# Minibinder designs against a UBN2_3 domain-containing protein

The target is a UBN2_3 domain-containing protein from Pentapetalae.

Target sequence: MTNIKNWKFITLDIFGKNYLSWILDVKLHLSAKKLRHTIEEENIASNEERVTALIFLRHHIDDGLKYEYRTVENPLELWQNLNDRFEHLKVVVLPKALNDWSQLRLK

Starting binder: SSREARRRRLNRLLSQYFAKEEELGDLLEAVEAAEEDGDDDEADRLIEELMDVASEIDEIFAAIMDVVGQ

Predicted starting complex, target first:
């Protein structure tokens, strides 16, 4: 566990340039704190657990994202909103890249 | 020839992206197996590798976004 002491906190970039790394880093840190369930659907997390996870999430996102989601008080909701925001990029970009590549190749 | 160069770049990026995603998937399974075995040192080593691969995927995806956004 020596690597936990040397972990650099990953701050989610406002454009999602480190989104996958951030997702995994958050999951690992919350698991280590026994708080992973706070970002799972239909969880029974206590208020204390939810506040702790929310503070953690807010400290690890770009200040612009922190401001945009400033009224969100549930860690699961914040997690879902951020995932929806940046997973949308994958759902749009990868099919477009594959289609663009396919179009150039066919001719 | 700039169209051909763009096509070659997209081909390389897409190939790299999916190969790294497969590597990430394999590492996730390996971490799970090490944790189930109670091998904490192996799990920690694999997690470091997992985070390195994740960073590479982020870089490749950003490059794909740049190409298709141009």
């Amino acid at each position: 566990m020596t690597n936990i002491k040397n972990w650099k906190f990953i701050t989610l970039d406002i454009f999602g340039k480190n989104y996958l790394s951030w997702i995994l880093d958050v999951k690992l840190h919350l698991s280590a704190k026994k708080l992973r369930h706070t970002i799972e659907e239909e969880n029974i997390a206590s208020n204390e657990e939810r506040v702790t996870a929310l503070i953690f999430l807010r400290h690890h996102i770009d200040d612009g994202l922190k401001y945009e989601y400033r009224t969100v008080e549930n860690p699961l909701e914040l997690w879902q909103n951020l995932n929806d925001r940046f997973e949308h990029l994958k759902v749009v970009v990868l099919p477009k890249a594959l289609n663009d590549w396919s179009q150039l190749r066919l001719k | 020839s700039s169209r051909e160069a763009r096509r070659r770049r997209l081909n390389r990026l897409l190939s790299q992206y999916f190969a790294k995603e497969e590597e990430l998937g394999d590492l996730l399974e390996a971490v799970e197996a090490a944790e189930e075995d109670g091998d904490d040192d192996e799990a920690d080593r694999l997690i470091e590798e997992l985070m390195d691969v994740a960073s590479e995927i982020d870089e490749i995806f950003a490059a794909i976004m740049d190409v298709v956004g141009q």

All structures and binding outcomes here are predicted, and none is measured.

## Design 1: N11L/F61T

N11L/F61T is expected to hurt binding. On the binder's first helix, L11 still touches target W101 but cannot keep asparagine's hydrogen bond. On the second, F61 lies against target L89, K90, V93 and L94, while the smaller, polar threonine makes no steady contact. Losing that hydrophobic cover is a plausible cost, though neither replacement is tested alone. The starting binder remains the working design.

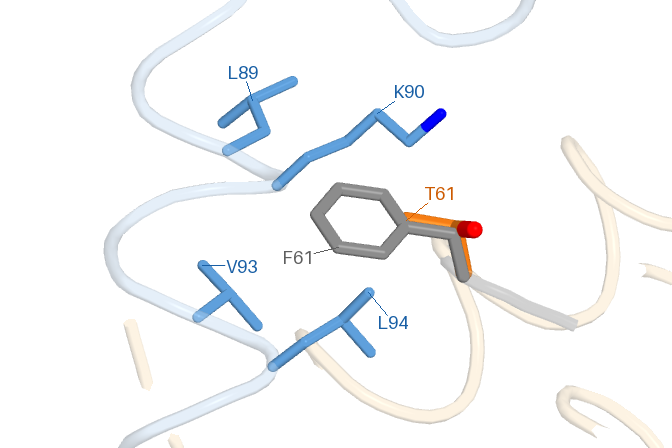
Binder F61T beside target L89, K90, V93 and L94, with the old side chain gray, the new one orange and target residues blue. In every panel, a dashed line is a polar contact in that particular model; the description keeps to bonds found in a majority of the models.

## Design 2: G25S/M65A

G25S/M65A is expected to help. Binder position 25 has no steady target contact either way, although serine may steady the helix better than glycine. Alanine at 65 still meets target V93, suggesting that a long side chain is unnecessary there. Binder R3 also gains contact with target L104, and binder L10 with target W101. Both replacements enter the working design.

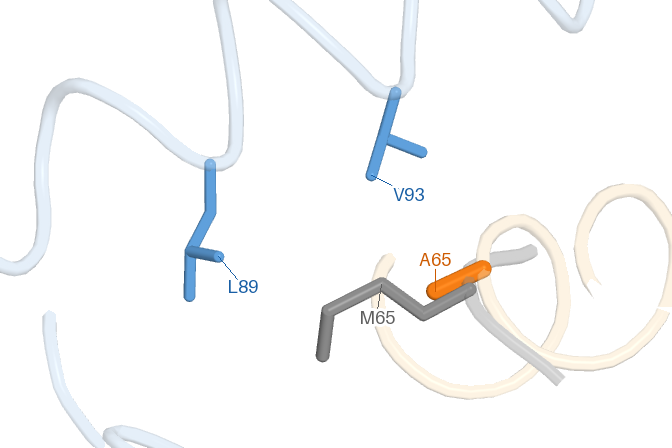
Binder M65A with target L89 and V93.

## Design 3: F18W/V68Y

This pair is expected to hurt. Binder F18 only grazes target L98, and tryptophan finds no lasting contact. Y68 keeps valine's contacts with target K96 and A97 and adds a hydrogen bond to D100. However, binder R3 and R7 lose their packing against target L104 and R105, so the larger rings may shift how the binder sits. Neither is kept.

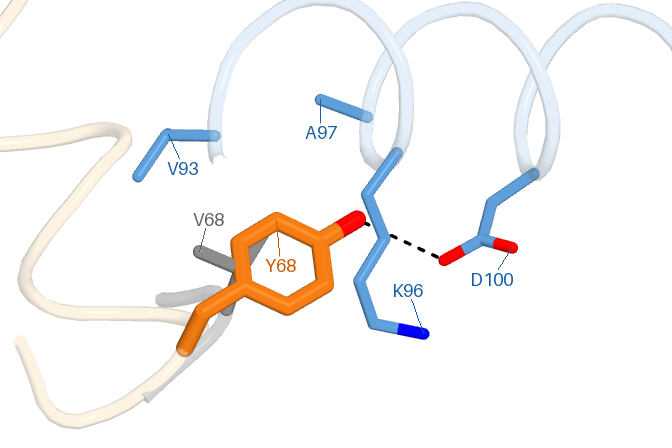
Binder V68Y with target V93, K96, A97 and D100, the old binder superimposed on the new pose.

## Design 4: L28V/L50I

The prediction is that L28V/L50I hurts. Binder position 28 makes no steady target contact with either residue. Binder L50 rests against target L24, which isoleucine hardly reaches. Both new side chains branch close to the backbone, which may suit these helices less well than leucine does. The working design stands.

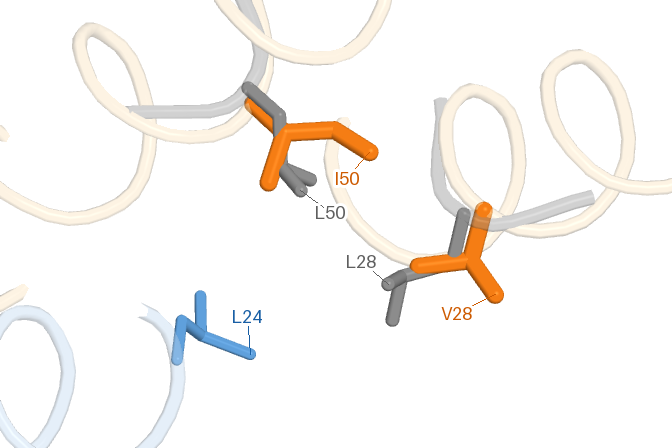
Binder L50I and L28V, with target L24.

## Design 5: L10M/L24S

L10M/L24S is expected to hurt considerably. Binder L10 contacts target D100 and W101, whereas methionine meets A97 instead. Binder L24 covers target L20, a nonpolar contact that the short, polar serine gives up. Binder R3, R7 and M51 also lose contacts, suggesting a disturbance across both helices. Both leucines stay.

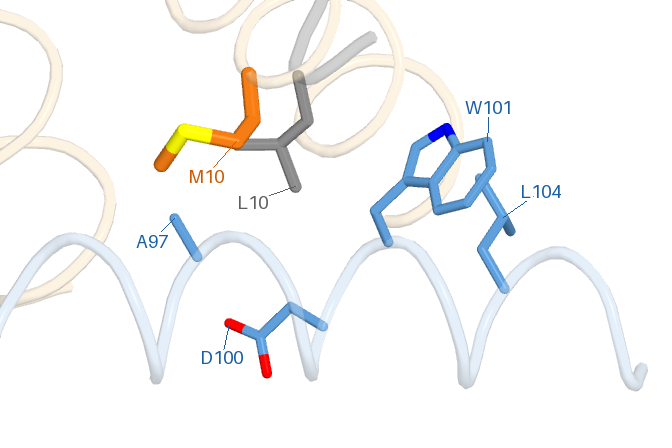
Binder L10M with target A97, D100, W101 and L104.

## Design 6: N11E/Y17M/D58K

These three replacements are expected to hurt badly. No reliable complex is predicted, so the new contacts are unknown. In the working design, binder N11 touches target W101 and binder Y17 touches target L94. Binder D58 hydrogen-bonds to the backbone of target L20 and S21 and to the S21 side chain. Aspartate suits the exposed backbone NH groups near the start of a helix, and lysine cannot accept their hydrogen bonds. That makes D58K a likely but unproven cause. All three are dropped.

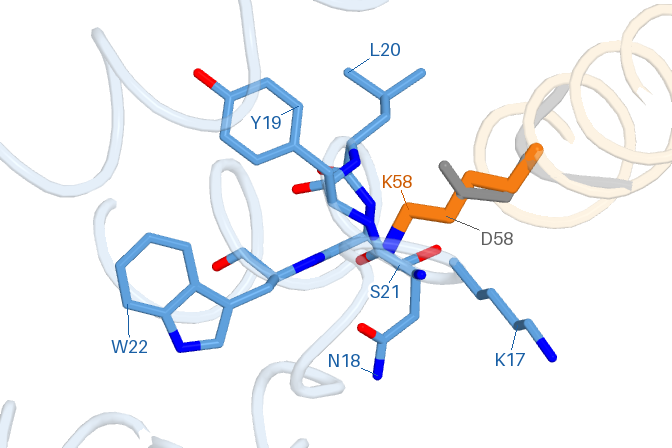
Binder D58K with target K17 through W22, the variant superimposed on the earlier design's pose.

## Design 7: L28A/A54I/V68T

L28A/A54I/V68T is expected to hurt severely. Again the binder has no dependable placement on the target. Binder L28 has no steady target contact to lose, but A54 sits against target L20, where isoleucine may be too bulky. Threonine also puts a hydroxyl where binder V68 meets target K96 and A97. These effects cannot be separated, and the working design is unchanged.

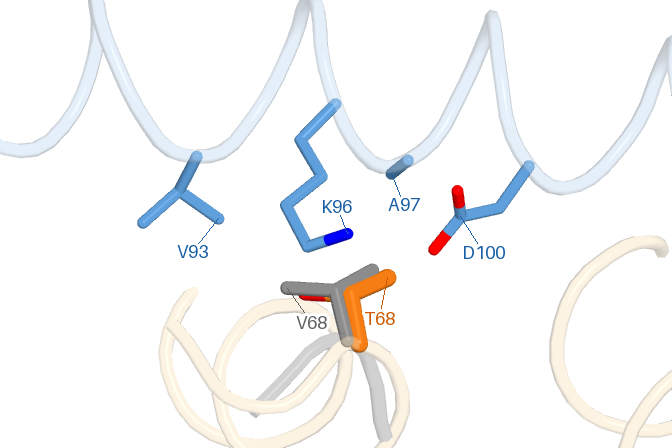
Binder V68T with target V93, K96, A97 and D100, the variant overlaid on the earlier design's pose.

## Design 8: E21F/I64L

E21F/I64L is expected to hurt a great deal. Binder E21 forms a salt bridge with target K90, and phenylalanine trades it for glancing contact with target L20 and K90. Binder position 64 only brushes target V93, L94 and A97 with either residue. The lost charge pairing is the more evident explanation, though binder L50 also slips off target L24. The pair is discarded.

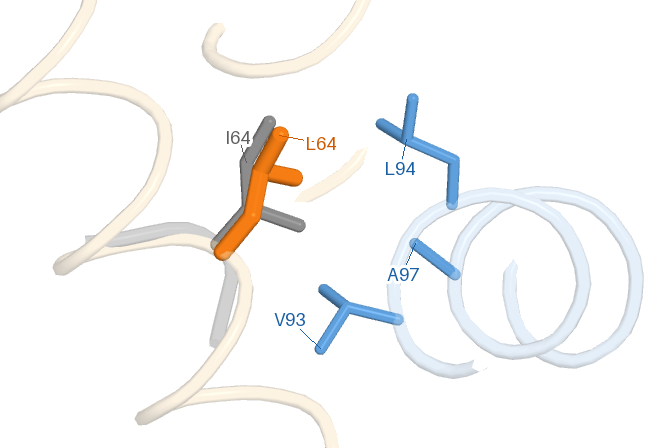
Binder I64L with target V93, L94 and A97.

## Design 9: L14I/A33E

Binding is expected to be hurt by L14I/A33E. Isoleucine at binder position 14 meets the same target residues as leucine, A97, L98 and W101, and binder position 33 has no steady contact before or after. The contacts do not explain the decline. Neither replacement carries forward.

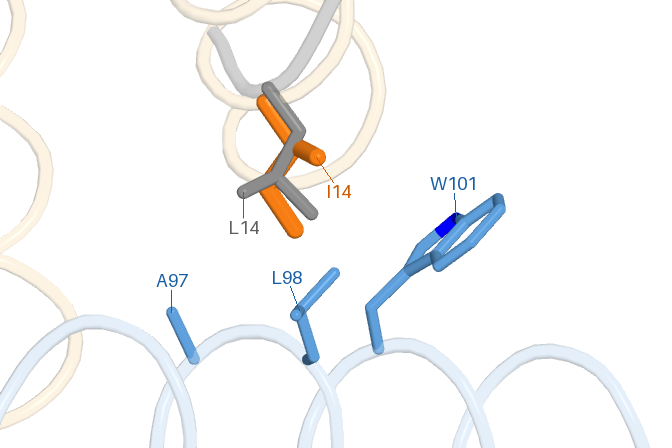
Binder L14I with target A97, L98 and W101.

## Design 10: R7W/I47M

R7W/I47M is expected to make little difference. Binder R7 lies against target L104 and R105, bringing like charges together. Tryptophan keeps those contacts without the repulsion, touches target W101 and hydrogen-bonds to its backbone. Binder M47 meets target L28 as isoleucine does. The extra contacts bring no net predicted gain, so the working design stays.

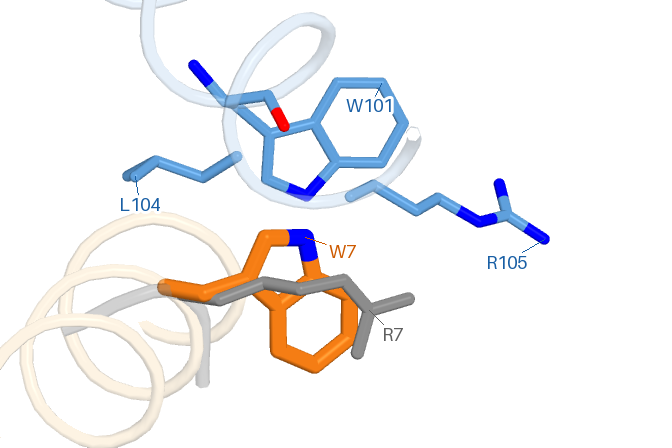
Binder R7W with target W101, L104 and R105.

## Design 11: R6K/A19S

This pair is expected to help. Binder R6 only skims target D100 and L104, while lysine settles against L104, presumably through its nonpolar stem. Binder position 19 has no steady target contact as alanine or serine. The closer fit at position 6 may explain the gain, though it is not isolated. Both replacements join the working design.

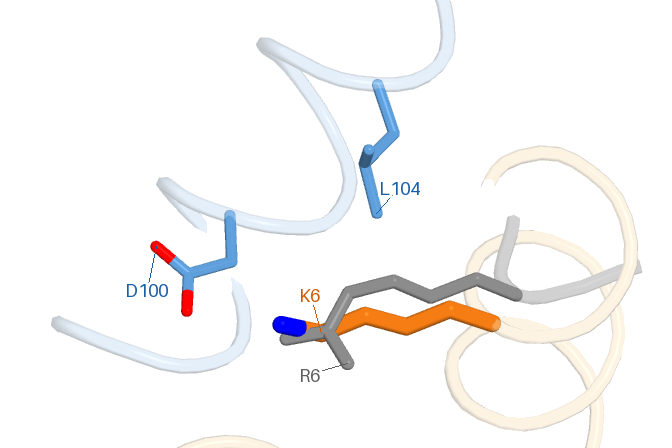
Binder R6K with target D100 and L104.

## Design 12: L14T/D40L/M51L

L14T/D40L/M51L is expected to hurt greatly. Threonine at binder position 14 scarcely reaches target A97, giving up leucine's hydrophobic fit against A97, L98 and W101. Binder D40 touches target T2, but L40 does not. Binder M51 lies across target S21, L24 and D25, whereas leucine meets W7 and L28. Binder R3 and K6 also leave target L104. With both helices affected, no single cause can be assigned, and nothing is kept.

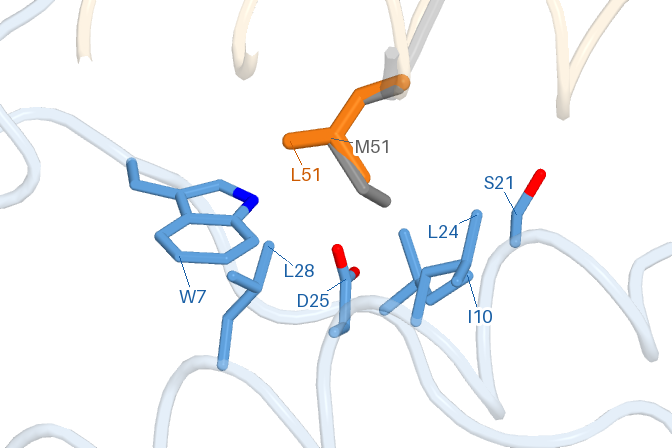
Binder M51L with target W7, I10, S21, L24, D25 and L28.

## Design 13: K6R/L50F

K6R/L50F is expected to hurt substantially. The restored binder R6 exchanges contact with target L104 for a salt bridge to D100. Binder L50 only grazes target L24, while phenylalanine presses against target L24 and L28. Meanwhile, binder L24 loses target L20, and binder M51 loses target S21 and L24. The ring may gain its contacts by displacing its neighbors. The working design retains K6 and L50.

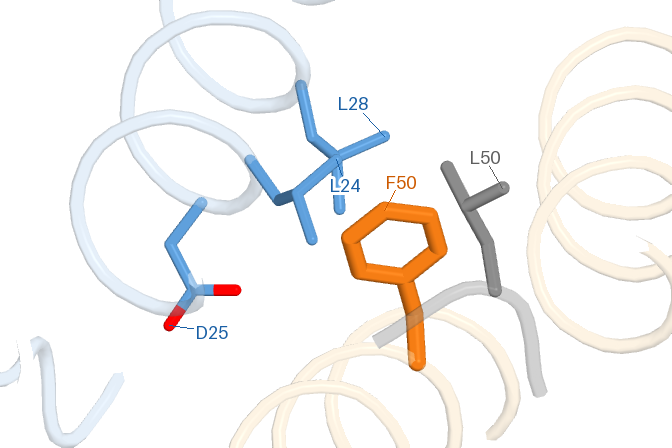
Binder L50F with target L24, D25 and L28.

## Design 14: L10F/D44N

This combination is expected to hurt markedly. Binder F10 keeps target W101 but touches A97 in place of D100. Binder D44 hydrogen-bonds to target T2, whereas the neutral asparagine simply rests against target N3. Binder R3 and K6 lose their hold around target L104. As in design 5, replacing L10 accompanies lost contacts nearby, hinting that leucine's shape matters. Both replacements are set aside.

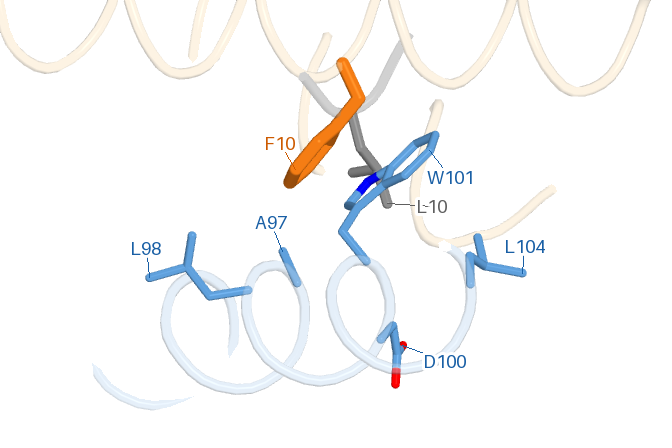
Binder L10F with target A97, L98, D100, W101 and L104.

## Design 15: R3K/E35A/A54R

R3K/E35A/A54R is expected to hurt heavily. No trustworthy bound arrangement emerges. In the working design, binder R3 hydrogen-bonds to the backbone of target Q103 and L104, binder E35 just brushes target M1, and binder A54 meets target L20. Both designs that enlarge position 54 lose a reliable pose, suggesting limited room there, although each carries other changes. The working design holds.

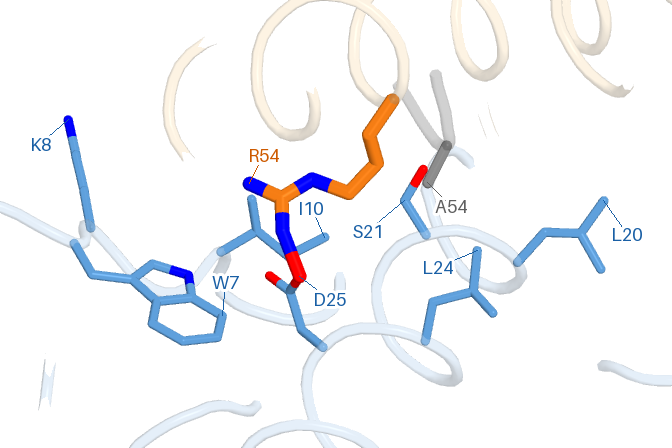
Binder A54R with target W7, K8, I10, L20, S21, L24 and D25.

## Design 16: R3D/N11G/A62V

R3D/N11G/A62V is expected to help. Binder D3 gives up arginine's backbone hydrogen bonds and its packing on target L104 and K107. Binder G11 loses asparagine's hydrogen bond to target W101 and hardly touches the ring. Binder V62 reaches target K17, which alanine does not. That contact may contribute, as may a negative charge near the start of the binder's first helix, but the contacts alone do not settle the cause. All three are kept.

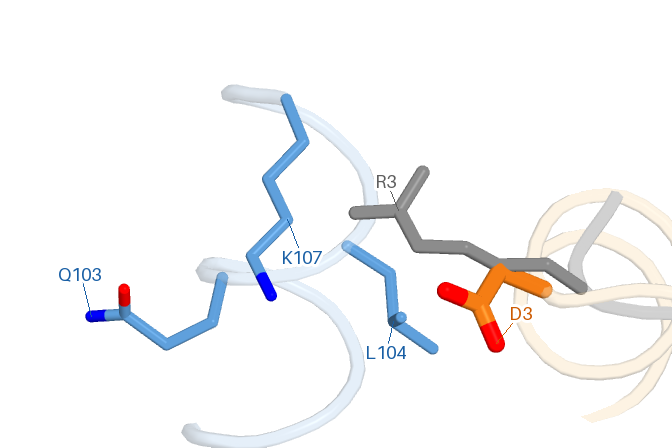
Binder R3D with target Q103, L104 and K107.

## The final binder

Design 16 is the best overall and is predicted to bind far better than the start. It carries R3D/R6K/N11G/A19S/G25S/A62V/M65A.

Final sequence: SSDEAKRRRLGRLLSQYFSKEEELSDLLEAVEAAEEDGDDDEADRLIEELMDVASEIDEIFVAIADVVGQ

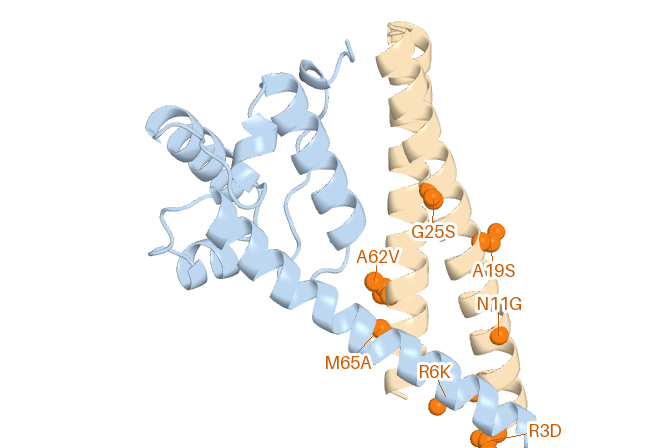
The final complex, with the target pale blue, the binder pale orange and side chains that differ from the start shown as orange spheres.

## What the predictions favor

The predictions favor nonpolar cover along the target helix running from L89 to L104. The binder supplies leucines at 10 and 14 around target A97 to W101, Y17 against target L94, and an aromatic F61 over target L89 to L94. Compact A65 and V68 suffice against target V93, K96 and A97.

Around target L20, the favored binder has nonpolar L24 and I57, a small A54, and an aspartate at 58 to accept hydrogen bonds from the target backbone and S21. Flexible binder M51 spans target S21, L24 and D25, while binder V62 reaches target K17. Acidic binder residues at 21, near target K90, and at 40 and 44, near the target's N-terminus, also appear worth keeping.

The changes to avoid are added bulk at binder positions 50 and 54, a positive charge at 58, and small polar residues at 14, 24 or 61. These are inferences, since every design combines replacements. The hydrogen bonds from binder positions 3 and 11 appear dispensable, and a new hydrogen bond or salt bridge does not by itself improve predicted binding.